# Design review: a minibinder for aromatic ring-opening dioxygenase LigA

Target sequence: MIPGTAVLSIDALTVAVEESPRYRDAAGAQAADGMSGMFGGWEAAGDDPDGGLLAGYLASVAEYSGRPVDRLRMLTARADGEDVVETALRALGPPPGPQPFVLVHSGADRDTLGAALPRLVHEMGWEVTEDMGLTHLGDLGGAAVVDLVSWWADPRAGATAVVLDQPLFALADAVPERLTAVGLRFGAGDGPLRVLARGEGGPVPESDHVFSGPGACGGWPELHRALQHDEPRPDDRILVRCGAGEHHAWVLLSRAAGTPWEL

Starting binder: SRKVKVKIYVDKDGNVVVVDESDDDDIKIFQEGNIIFIKYKTSKGLPEIAPPAYSFRGKFSNELKESIVRFALKHVLKSVGIDLEDD

Predicted complex (target, then binder):
Amino acid sequence: MIPGTAVLSIDALTVAVEESPRYRDAAGAQAADGMSGMFGGWEAAGDDPDGGLLAGYLASVAEYSGRPVDRLRMLTARADGEDVVETALRALGPPPGPQPFVLVHSGADRDTLGAALPRLVHEMGWEVTEDMGLTHLGDLGGAAVVDLVSWWADPRAGATAVVLDQPLFALADAVPERLTAVGLRFGAGDGPLRVLARGEGGPVPESDHVFSGPGACGGWPELHRALQHDEPRPDDRILVRCGAGEHHAWVLLSRAAGTPWEL
Amino acid sequence: SRKVKVKIYVDKDGNVVVVDESDDDDIKIFQEGNIIFIKYKTSKGLPEIAPPAYSFRGKFSNELKESIVRFALKHVLKSVGIDLEDD
């Protein structure tokens, strides 16, 4: 049985995109350029006498992906700029009060999961009661995050979530053209986008608008664009899809009448 | 369909522990710290699932931590056609 199901609204939605992200050879990255900052959490957790945690992790990733390590590329750490997650959070703004924070990744994090969350919370100066991070939810993360928040959050306190489509690793011939982060602020069910239902697989419910897209962020970026153009009308039913084919998930929303959308 | 069984509990230090209780030699789940590794044998060779990881900071009930990790693991396994047995 799934733990408690809070009644939720989405009070704010932000999107950040980085075009043409840079990737470099994964096999050489450990030795060539002073990797300590890039894998700080992994290095601190590693105690492997045979080559460190990073080498073992790369071997595991190659094994699980079915690809040789020498064809893997790894996302280049930014020296001093904001990445998409920081941009999306800054646009979302601080929470109205103390609340939980959820980070969901489509794949592996640049640090070990959890190292980025404390840093981000500290840098934003936000009051966070608890935080949680999950990796490797694949293309379904954008819908799954709604389930996670509904289980955990006290609706009166709200919650902040980020869905991150920023794969740490890519194949040399399939390097992503863009990285995406979606920021979501959840409220008590009386906000501008009310969560009506959510599901995985099967037939989707009827809706007036369907938004979809690639990766874990799915249809959220297109919904964001549509909201900025005031396209969903009051009481419209809005379907946000993540994934495709047999492996898809969805969130059904309604645009609340009389409640203005401010982002 | 292929199925696995795990025991998920929270230890004395607040860490979530995942123990593979399956009797299927072709599917193995093991854990190093907060990273869960899934290895499974297909007719075509090596497994294709990258390892999931999780983190929790602050007050989470043990039941909630267990449920969230089970949810994430179930989700990853389903993506490759493996059912996680319910408790």
């Amino acid at each position: 049985m799934i733990p408690g199901t809070a009644v939720l609204s989405i009070d704010a939605l932000t999107v950040a995109v980085e075009e043409s992200p840079r990737y470099r050879d994964a096999a050489g990255a450990q030795a060539a350029d002073g990797m300590s900052g890039m894998f700080g959490g992994w290095e601190a957790a590693g105690d492997d006498p045979d080559g460190g945690l990073l080498a073992g992790y790369l071997a595991s990733v190659a094994e699980y992906s079915g690809r040789p390590v020498d064809r893997l590329r790894m996302l280049t750490a930014r020296a001093d700029g904001e990445d998409v997650v920081e941009t999306a959070l800054r646009a979302l703004g601080p929470p109205p009060g103390p609340q939980p924070f959820v980070l969901v990744h489509s794949g592996a994090d640049r640090d070990t999961l959890g190292a980025a969350l404390p840093r981000l919370v500290h840098e934003m100066g936000w009051e966070v009661t608890e935080d949680m991070g999950l990796t490797h939810l694949g293309d379904l993360g954008g819908a799954a995050v709604v389930d996670l928040v509904s289980w955990w959050a006290d609706p009166r306190a709200g919650a902040t979530a980020v869905v991150l489509d920023q794969p740490l690793f890519a194949l040399a011939d399939a390097v992503p053209e863009r990285l995406t982060a979606v920021g979501l602020r959840f409220g008590a069910g009386d906000g501008p986008l009310r969560v009506l239902a959510r599901g995985e697989g099967g037939p989707v419910p009827e809706s007036d608008h369907v938004f979809s897209g690639p990766g874990a962020c799915g249809g959220w970026p297109e919904l964001h664009r549509a909201l900025q153009h005031d396209e969903p009308r009051p009481d419209d039913r809005i379907l946000v899809r993540c994934g495709a084919g047999e492996h898809h998930a969805w969130v059904l929303l309604s645009r609340a009448a009389g409640t203005p959308w401010e982002l | 369909s292929r199925k696995v069984k795990v025991k998920i509990y929270v230890d004395k230090d607040g860490n979530v522990v995942v123990v593979d209780e399956s009797d299927d030699d072709d599917i193995k789940i093991f854990q190093e710290g907060n990273i869960i590794f899934i290895k499974y044998k297909t007719s075509k060779g090596l497994p294709e699932i990258a390892p999931p990881a999780y983190s929790f900071r602050g007050k989470f009930s043990n039941e909630l931590k267990e449920s969230i990790v089970r949810f994430a693991l179930k989700h990853v396994l389903k993506s490759v056609g493996i059912d996680l047995e319910d408790d």

Nothing here is measured: all structures and outcomes are computed predictions.

## 1. R57N and F60Y

Binder Arg57, on a strand, pairs backbones and forms a salt bridge with target Asp131, also touching Pro118. Binder Phe60, in a loop, packs against target Glu130, Asp131, Met132 and Trp152.

Binding-wise, the variant is predicted to be impaired relative to the reference, the best design so far. Both new side chains hydrogen-bond to Asp131, which apparently cannot make up for losing the salt bridge and the Pro118 and Trp152 contacts.

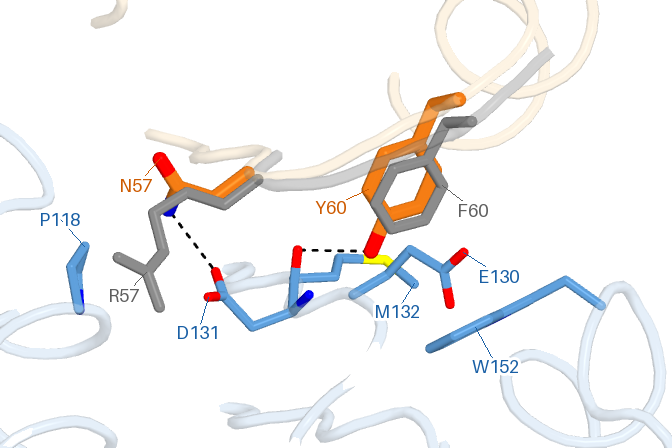
R57N and F60Y (old side chains gray, new orange) beside target Pro118, Asp131 and Trp152 (blue). In every panel, a dashed line is a polar contact in that particular model; the discussion ignores those that don't recur across predictions.

## 2. F60M and F71K

Along with Phe60, this step replaces binder Phe71, a helix residue resting on target Ala144, Leu148 and Trp151.

What the pair does is sharply reduce predicted binding. No reliable pose emerges. Losing both rings and putting a charge against a hydrophobic patch are plausible, inseparable causes.

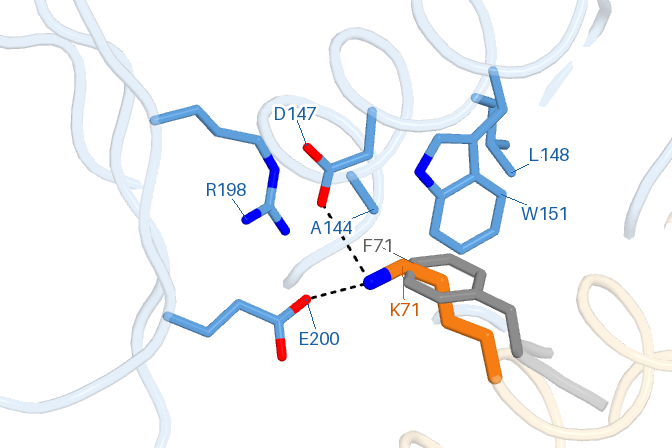
F71K near target Ala144, Leu148 and Trp151.

## 3. R57F and F60H

These edits replace the binder's salt bridge partner for target Asp131 and its ring against target Trp152.

If you make them, predicted binding falls steeply. The model cannot place the binder confidently, perhaps because phenylalanine cannot pair with a charge and histidine is too polar for this site.

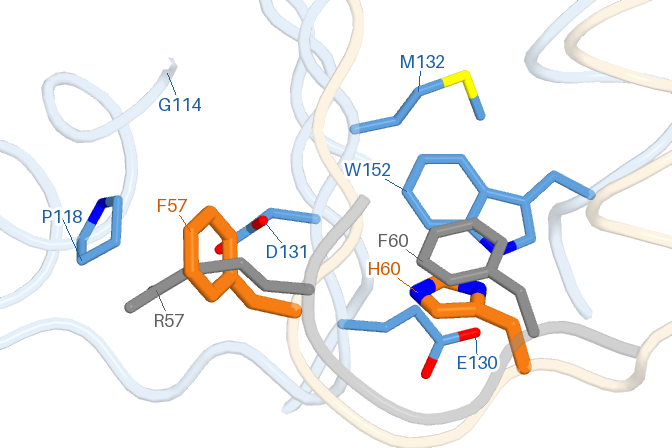
R57F and F60H near target Asp131, Met132 and Trp152.

## 4. Y54D and K78Q

Binder Tyr54 grazes target Leu113, Gly133 and Leu134, while binder Lys78, on the helix, forms a salt bridge with target Glu200.

Set against the reference, the variant is predicted to bind more weakly. Both new residues make only marginal contact, and the pose shifts, costing binder Pro51 its backbone hydrogen bond to target His136. The lost charge pair may contribute, though Y54D could too.

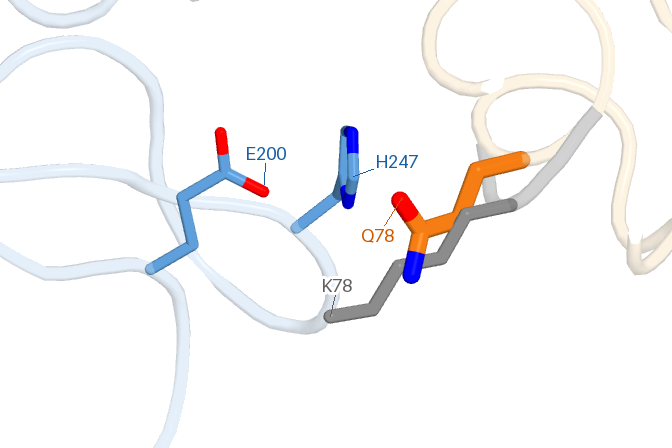
K78Q near target Glu200 and His247.

## 5. G58E

Binder Gly58, in the loop after the strand, lightly touches target Thr129 and Glu130.

Assessed for target binding, the variant is predicted to hold far less strongly than the reference. It has no dependable pose. Glutamate may repel Glu130, or the loop may need glycine's backbone freedom.

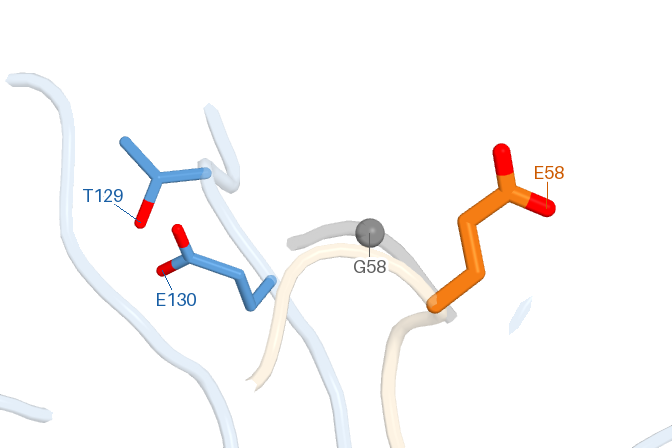
G58E laid onto the earlier pose, beside target Thr129 and Glu130.

## 6. R57L and K59Y

Binder Arg57 pairs with target Asp131, and binder Lys59 just reaches target Glu130.

Binding-wise, the prediction is severely impaired. The pose is too uncertain to read, but removing positive charge opposite these acidic residues is a plausible cause.

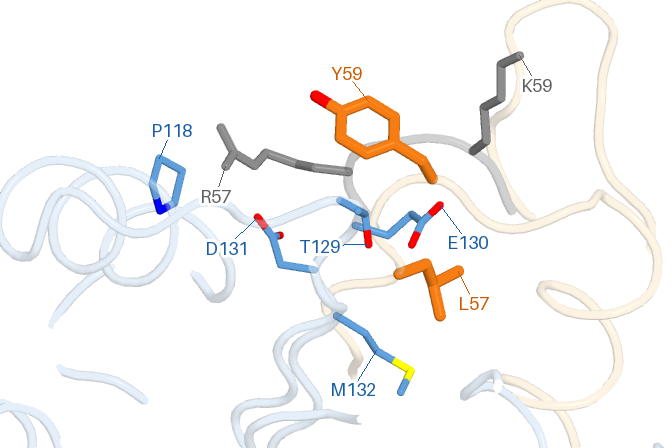
R57L and K59Y laid onto the earlier pose, near target Glu130 and Asp131.

## 7. P47I

Binder Pro47, on the same strand as Arg57, skims target Ser65.

The edit leaves predicted binding about where it was and is not kept. Ile47 packs against target Glu63, while binder Phe37 and His75 lose contacts, so the changes may cancel.

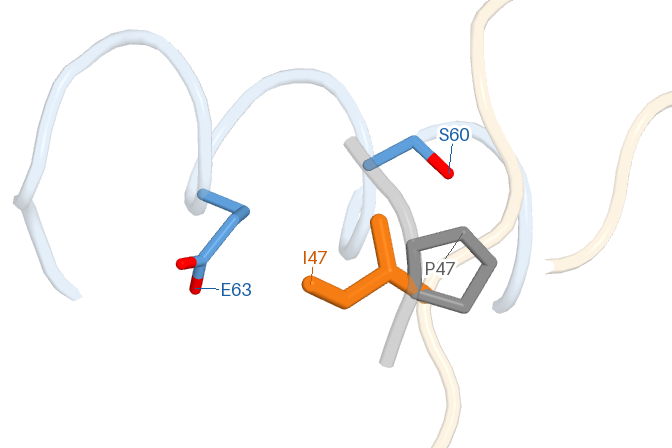
P47I near target Ser60 and Glu63, with the old binder laid onto the new pose.

## 8. S67K

Binder Ser67, on the helix, touches target Pro3.

Make this edit and predicted binding goes up, so the variant becomes the reference. Lys67 lies against target Trp151. Its long aliphatic stem and positive tip both suit an aromatic face, which probably outweighs the packing lost at binder Ile35 and Ala53.

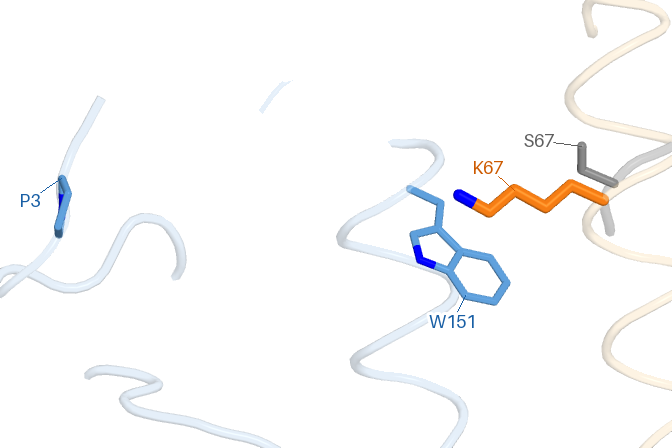
S67K with target Pro3 and Trp151.

## 9. Y54N and F56Y

On the strand, binder Tyr54 brushes target Gly133 and Leu134, and binder Phe56 packs against target Met132.

Compared with the reference, the variant is predicted to bind much more weakly. Asn54 packs against Leu134 and Tyr56 keeps Met132, but binder Phe60 loses Met132 and binder Ile68 loses target Leu148. The added hydroxyl may disturb this hydrophobic cluster, although Y54N cannot be excluded.

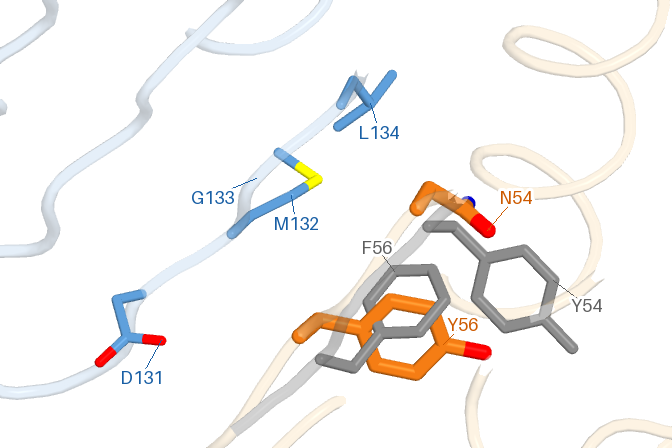
Y54N and F56Y along target Met132, Gly133 and Leu134.

## 10. R57L and K59Q

The edits remove binder Arg57, paired with target Asp131, and binder Lys59, at the fringe of target Glu130.

On target binding, the variant is predicted to fall far below the reference. Gln59 still grazes Glu130, but Leu57 finds no stable partner. The pose moves, and binder Pro51 and Ser55 lose their hydrogen bonds to target His136 and Gly133. Arg57 may anchor the strand, though it is never edited alone.

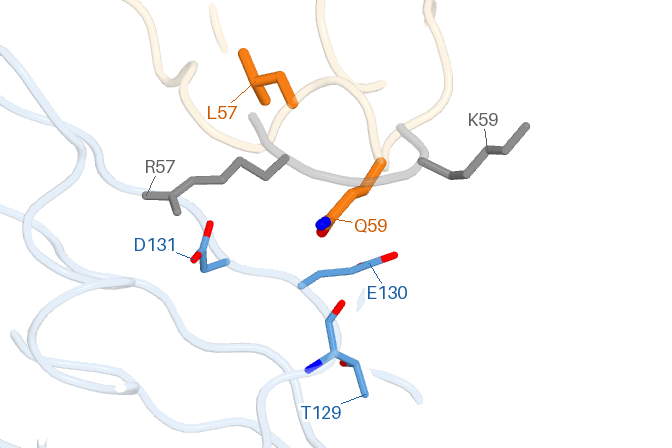
R57L and K59Q near target Glu130 and Asp131, with the old binder laid onto the new pose.

## 11. I35A and F71A

Binder Ile35, on another strand, hardly reaches target Phe39, whereas binder Phe71 covers target Ala144, Leu148 and Trp151.

Binding-wise, the variant is predicted to be weaker. Ala35 has no lasting contact, and Ala71 keeps only Trp151. The missing ring is the likelier cause, since Ile35 touched so little.

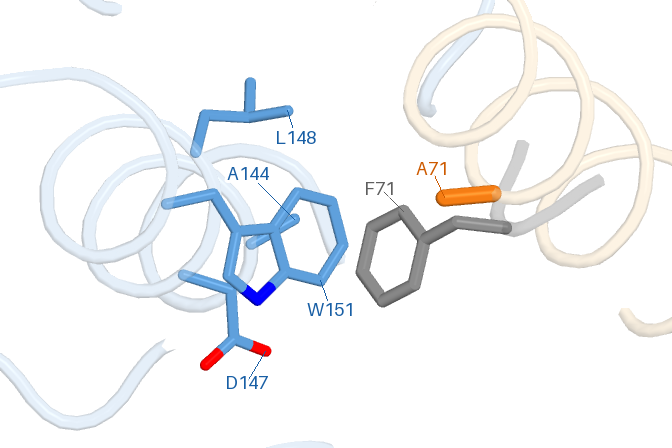
F71A facing target Ala144, Leu148 and Trp151.

## 12. P52M and K78R

Binder Pro52, on the strand, packs against target His136, and binder Lys78 pairs with target Glu200.

What these edits do is boost predicted binding, and both carry forward into a new reference. Arg78 keeps the salt bridge, while Met52 only brushes target Thr135 and His136. Binder Ala53 gains packing with Thr135 and binder Phe71 with target Asp147, but binder Pro51 loses its hydrogen bond to His136. The contacts do not single out either edit.

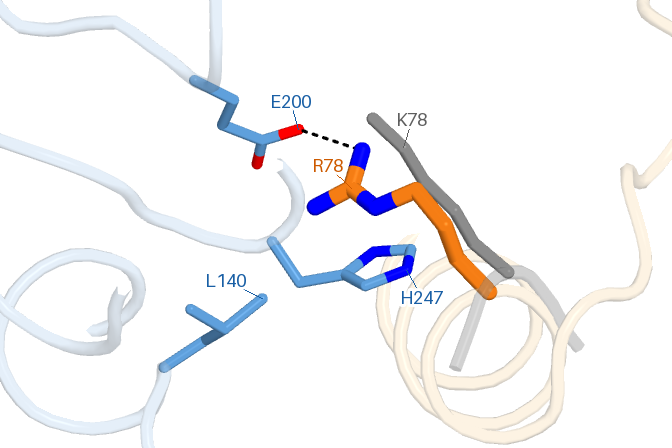
K78R near target Leu140, Glu200 and His247.

## 13. F56L and F71Q

Binder Phe56 rests on target Met132, and binder Phe71 spans target Ala144, Asp147, Leu148 and Trp151.

With these edits, predicted binding goes down. Leu56 retains Met132, but Gln71 holds only Trp151. As in steps 2 and 11, this suggests that position 71 needs a broad hydrophobic side chain.

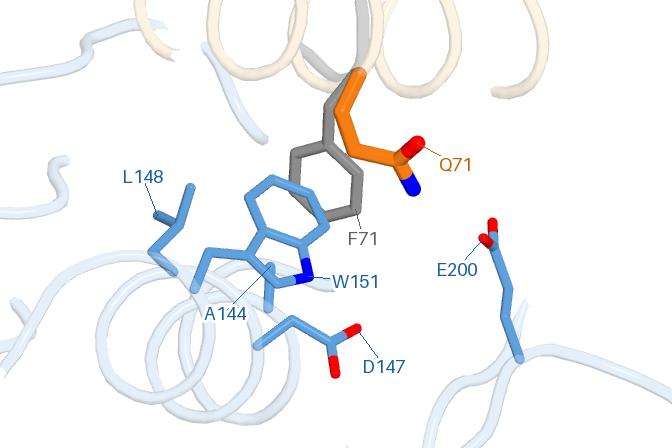
F71Q facing target Ala144, Asp147, Leu148 and Trp151.

## 14. Y54F and I68V

Binder Tyr54 skirts target Gly133 and Leu134. Binder Ile68, on the helix, nestles among target Met132, Leu134, Leu148 and Trp151.

Variant and reference are predicted to bind about equally, so the reference stays. Both new residues keep the same partners, suggesting that modest trims are tolerated when hydrophobic character remains.

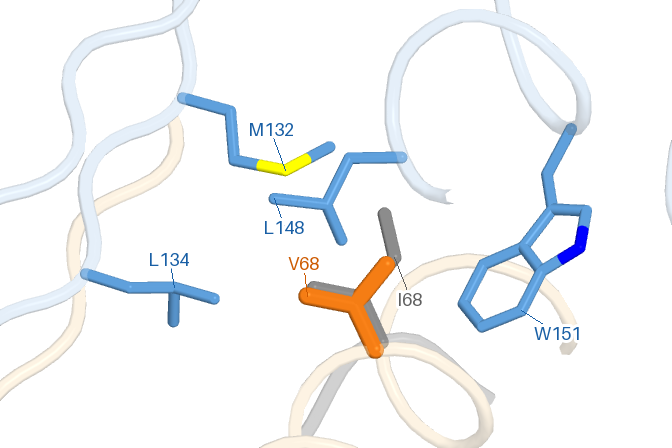
I68V among target Met132, Leu134, Leu148 and Trp151.

## 15. A50I and H75R

Binder Ala50, on the strand, has no consistent contact in the reference. Binder His75, on the helix, packs against target Leu140 and Glu200 and hydrogen-bonds to the latter.

The variant is predicted to bind the target more strongly than the reference, and replaces it. Ile50 packs against target His136, and binder Pro51 regains its hydrogen bond there. Arg75 keeps the packing and forms a salt bridge with Glu200. Either the added bulk or the charge pair could explain the gain.

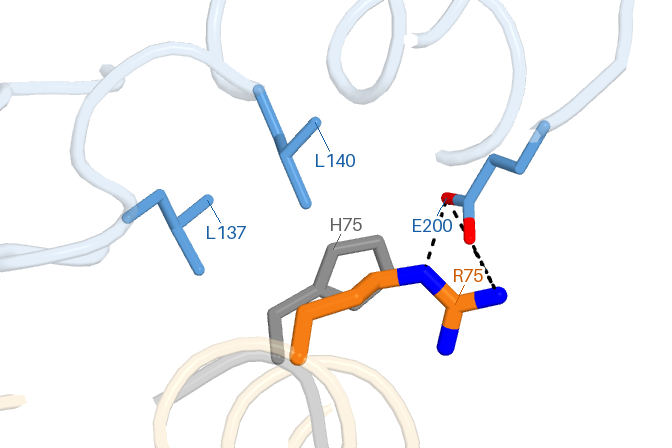
H75R near target Leu137, Leu140 and Glu200.

## 16. K39G

Binder Lys39, on a strand, now only grazes target Tyr64.

Binding-wise, the prediction is essentially unchanged, and the edit is dropped. Gly39 also just reaches Tyr64, so the lysine probably adds little in this reference.

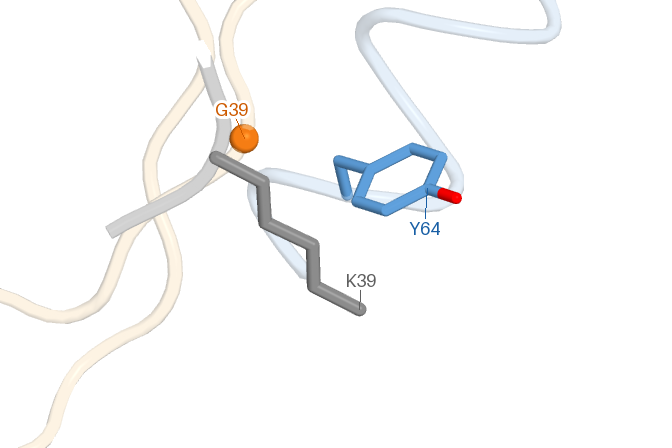
K39G beside target Tyr64.

## 17. E32D

Binder Glu32, on a strand, makes no persistent target contact.

Shortening it leaves predicted binding roughly as it was, and the reference stands. Asp32 likewise has no regular partner, as expected for a position outside the interface.

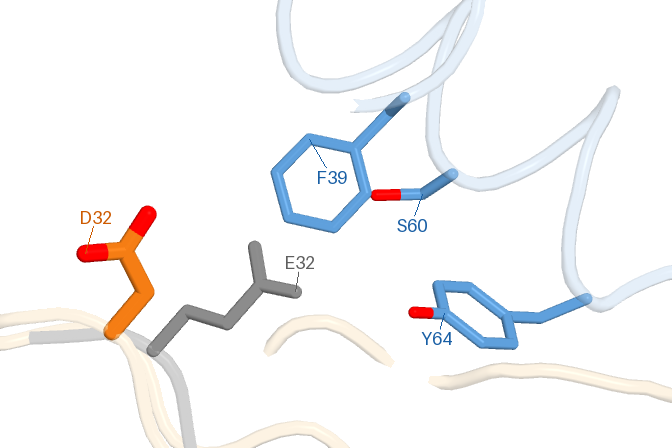
E32D with target Phe39, Ser60 and Tyr64.

## What this target wants

The best design comes from step 15. It carries A50I, P52M, S67K, H75R and K78R, and is predicted to bind far better than the start, with a confidently modelled interface.

Final binder: SRKVKVKIYVDKDGNVVVVDESDDDDIKIFQEGNIIFIKYKTSKGLPEIIPMAYSFRGKFSNELKEKIVRFALKRVLRSVGIDLEDD

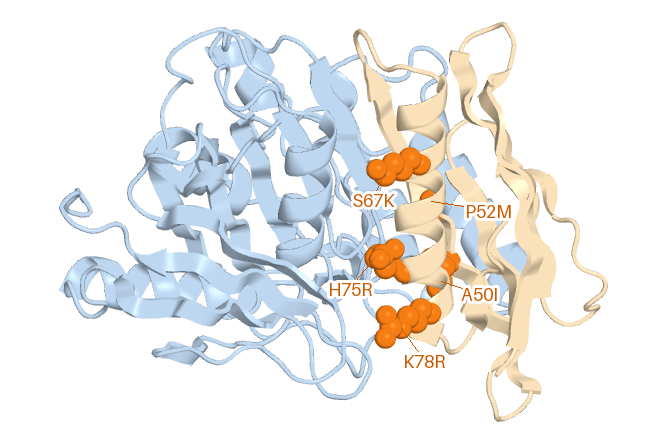
The final complex, with the target pale blue, the binder pale orange and side chains that differ from the start as orange spheres.

The predictions favor a binder strand whose backbone, at Pro51, Ala53, Ser55 and Arg57, hydrogen-bonds along the target from His136 to Asp131. Binder Ile50 and Met52 add packing against His136, and flexible Gly58 follows the strand.

They also favor hydrophobic binder side chains over target Met132, Leu134, Leu148, Trp151 and Trp152: phenylalanine at 56, 60 and 71, leucine at 64, and isoleucine or valine at 68. Around this core, they favor long, positive binder residues: Arg57 for target Asp131, Lys67 for target Trp151, and Arg75 and Arg78 for target Glu200.

The predictions argue against glutamate at binder position 58, neutral replacements at 57 or 78, and smaller or more polar side chains at 60 and 71, though all but the first rest on paired edits. Binder positions 32, 39 and 47 appear tolerant of the edits tried.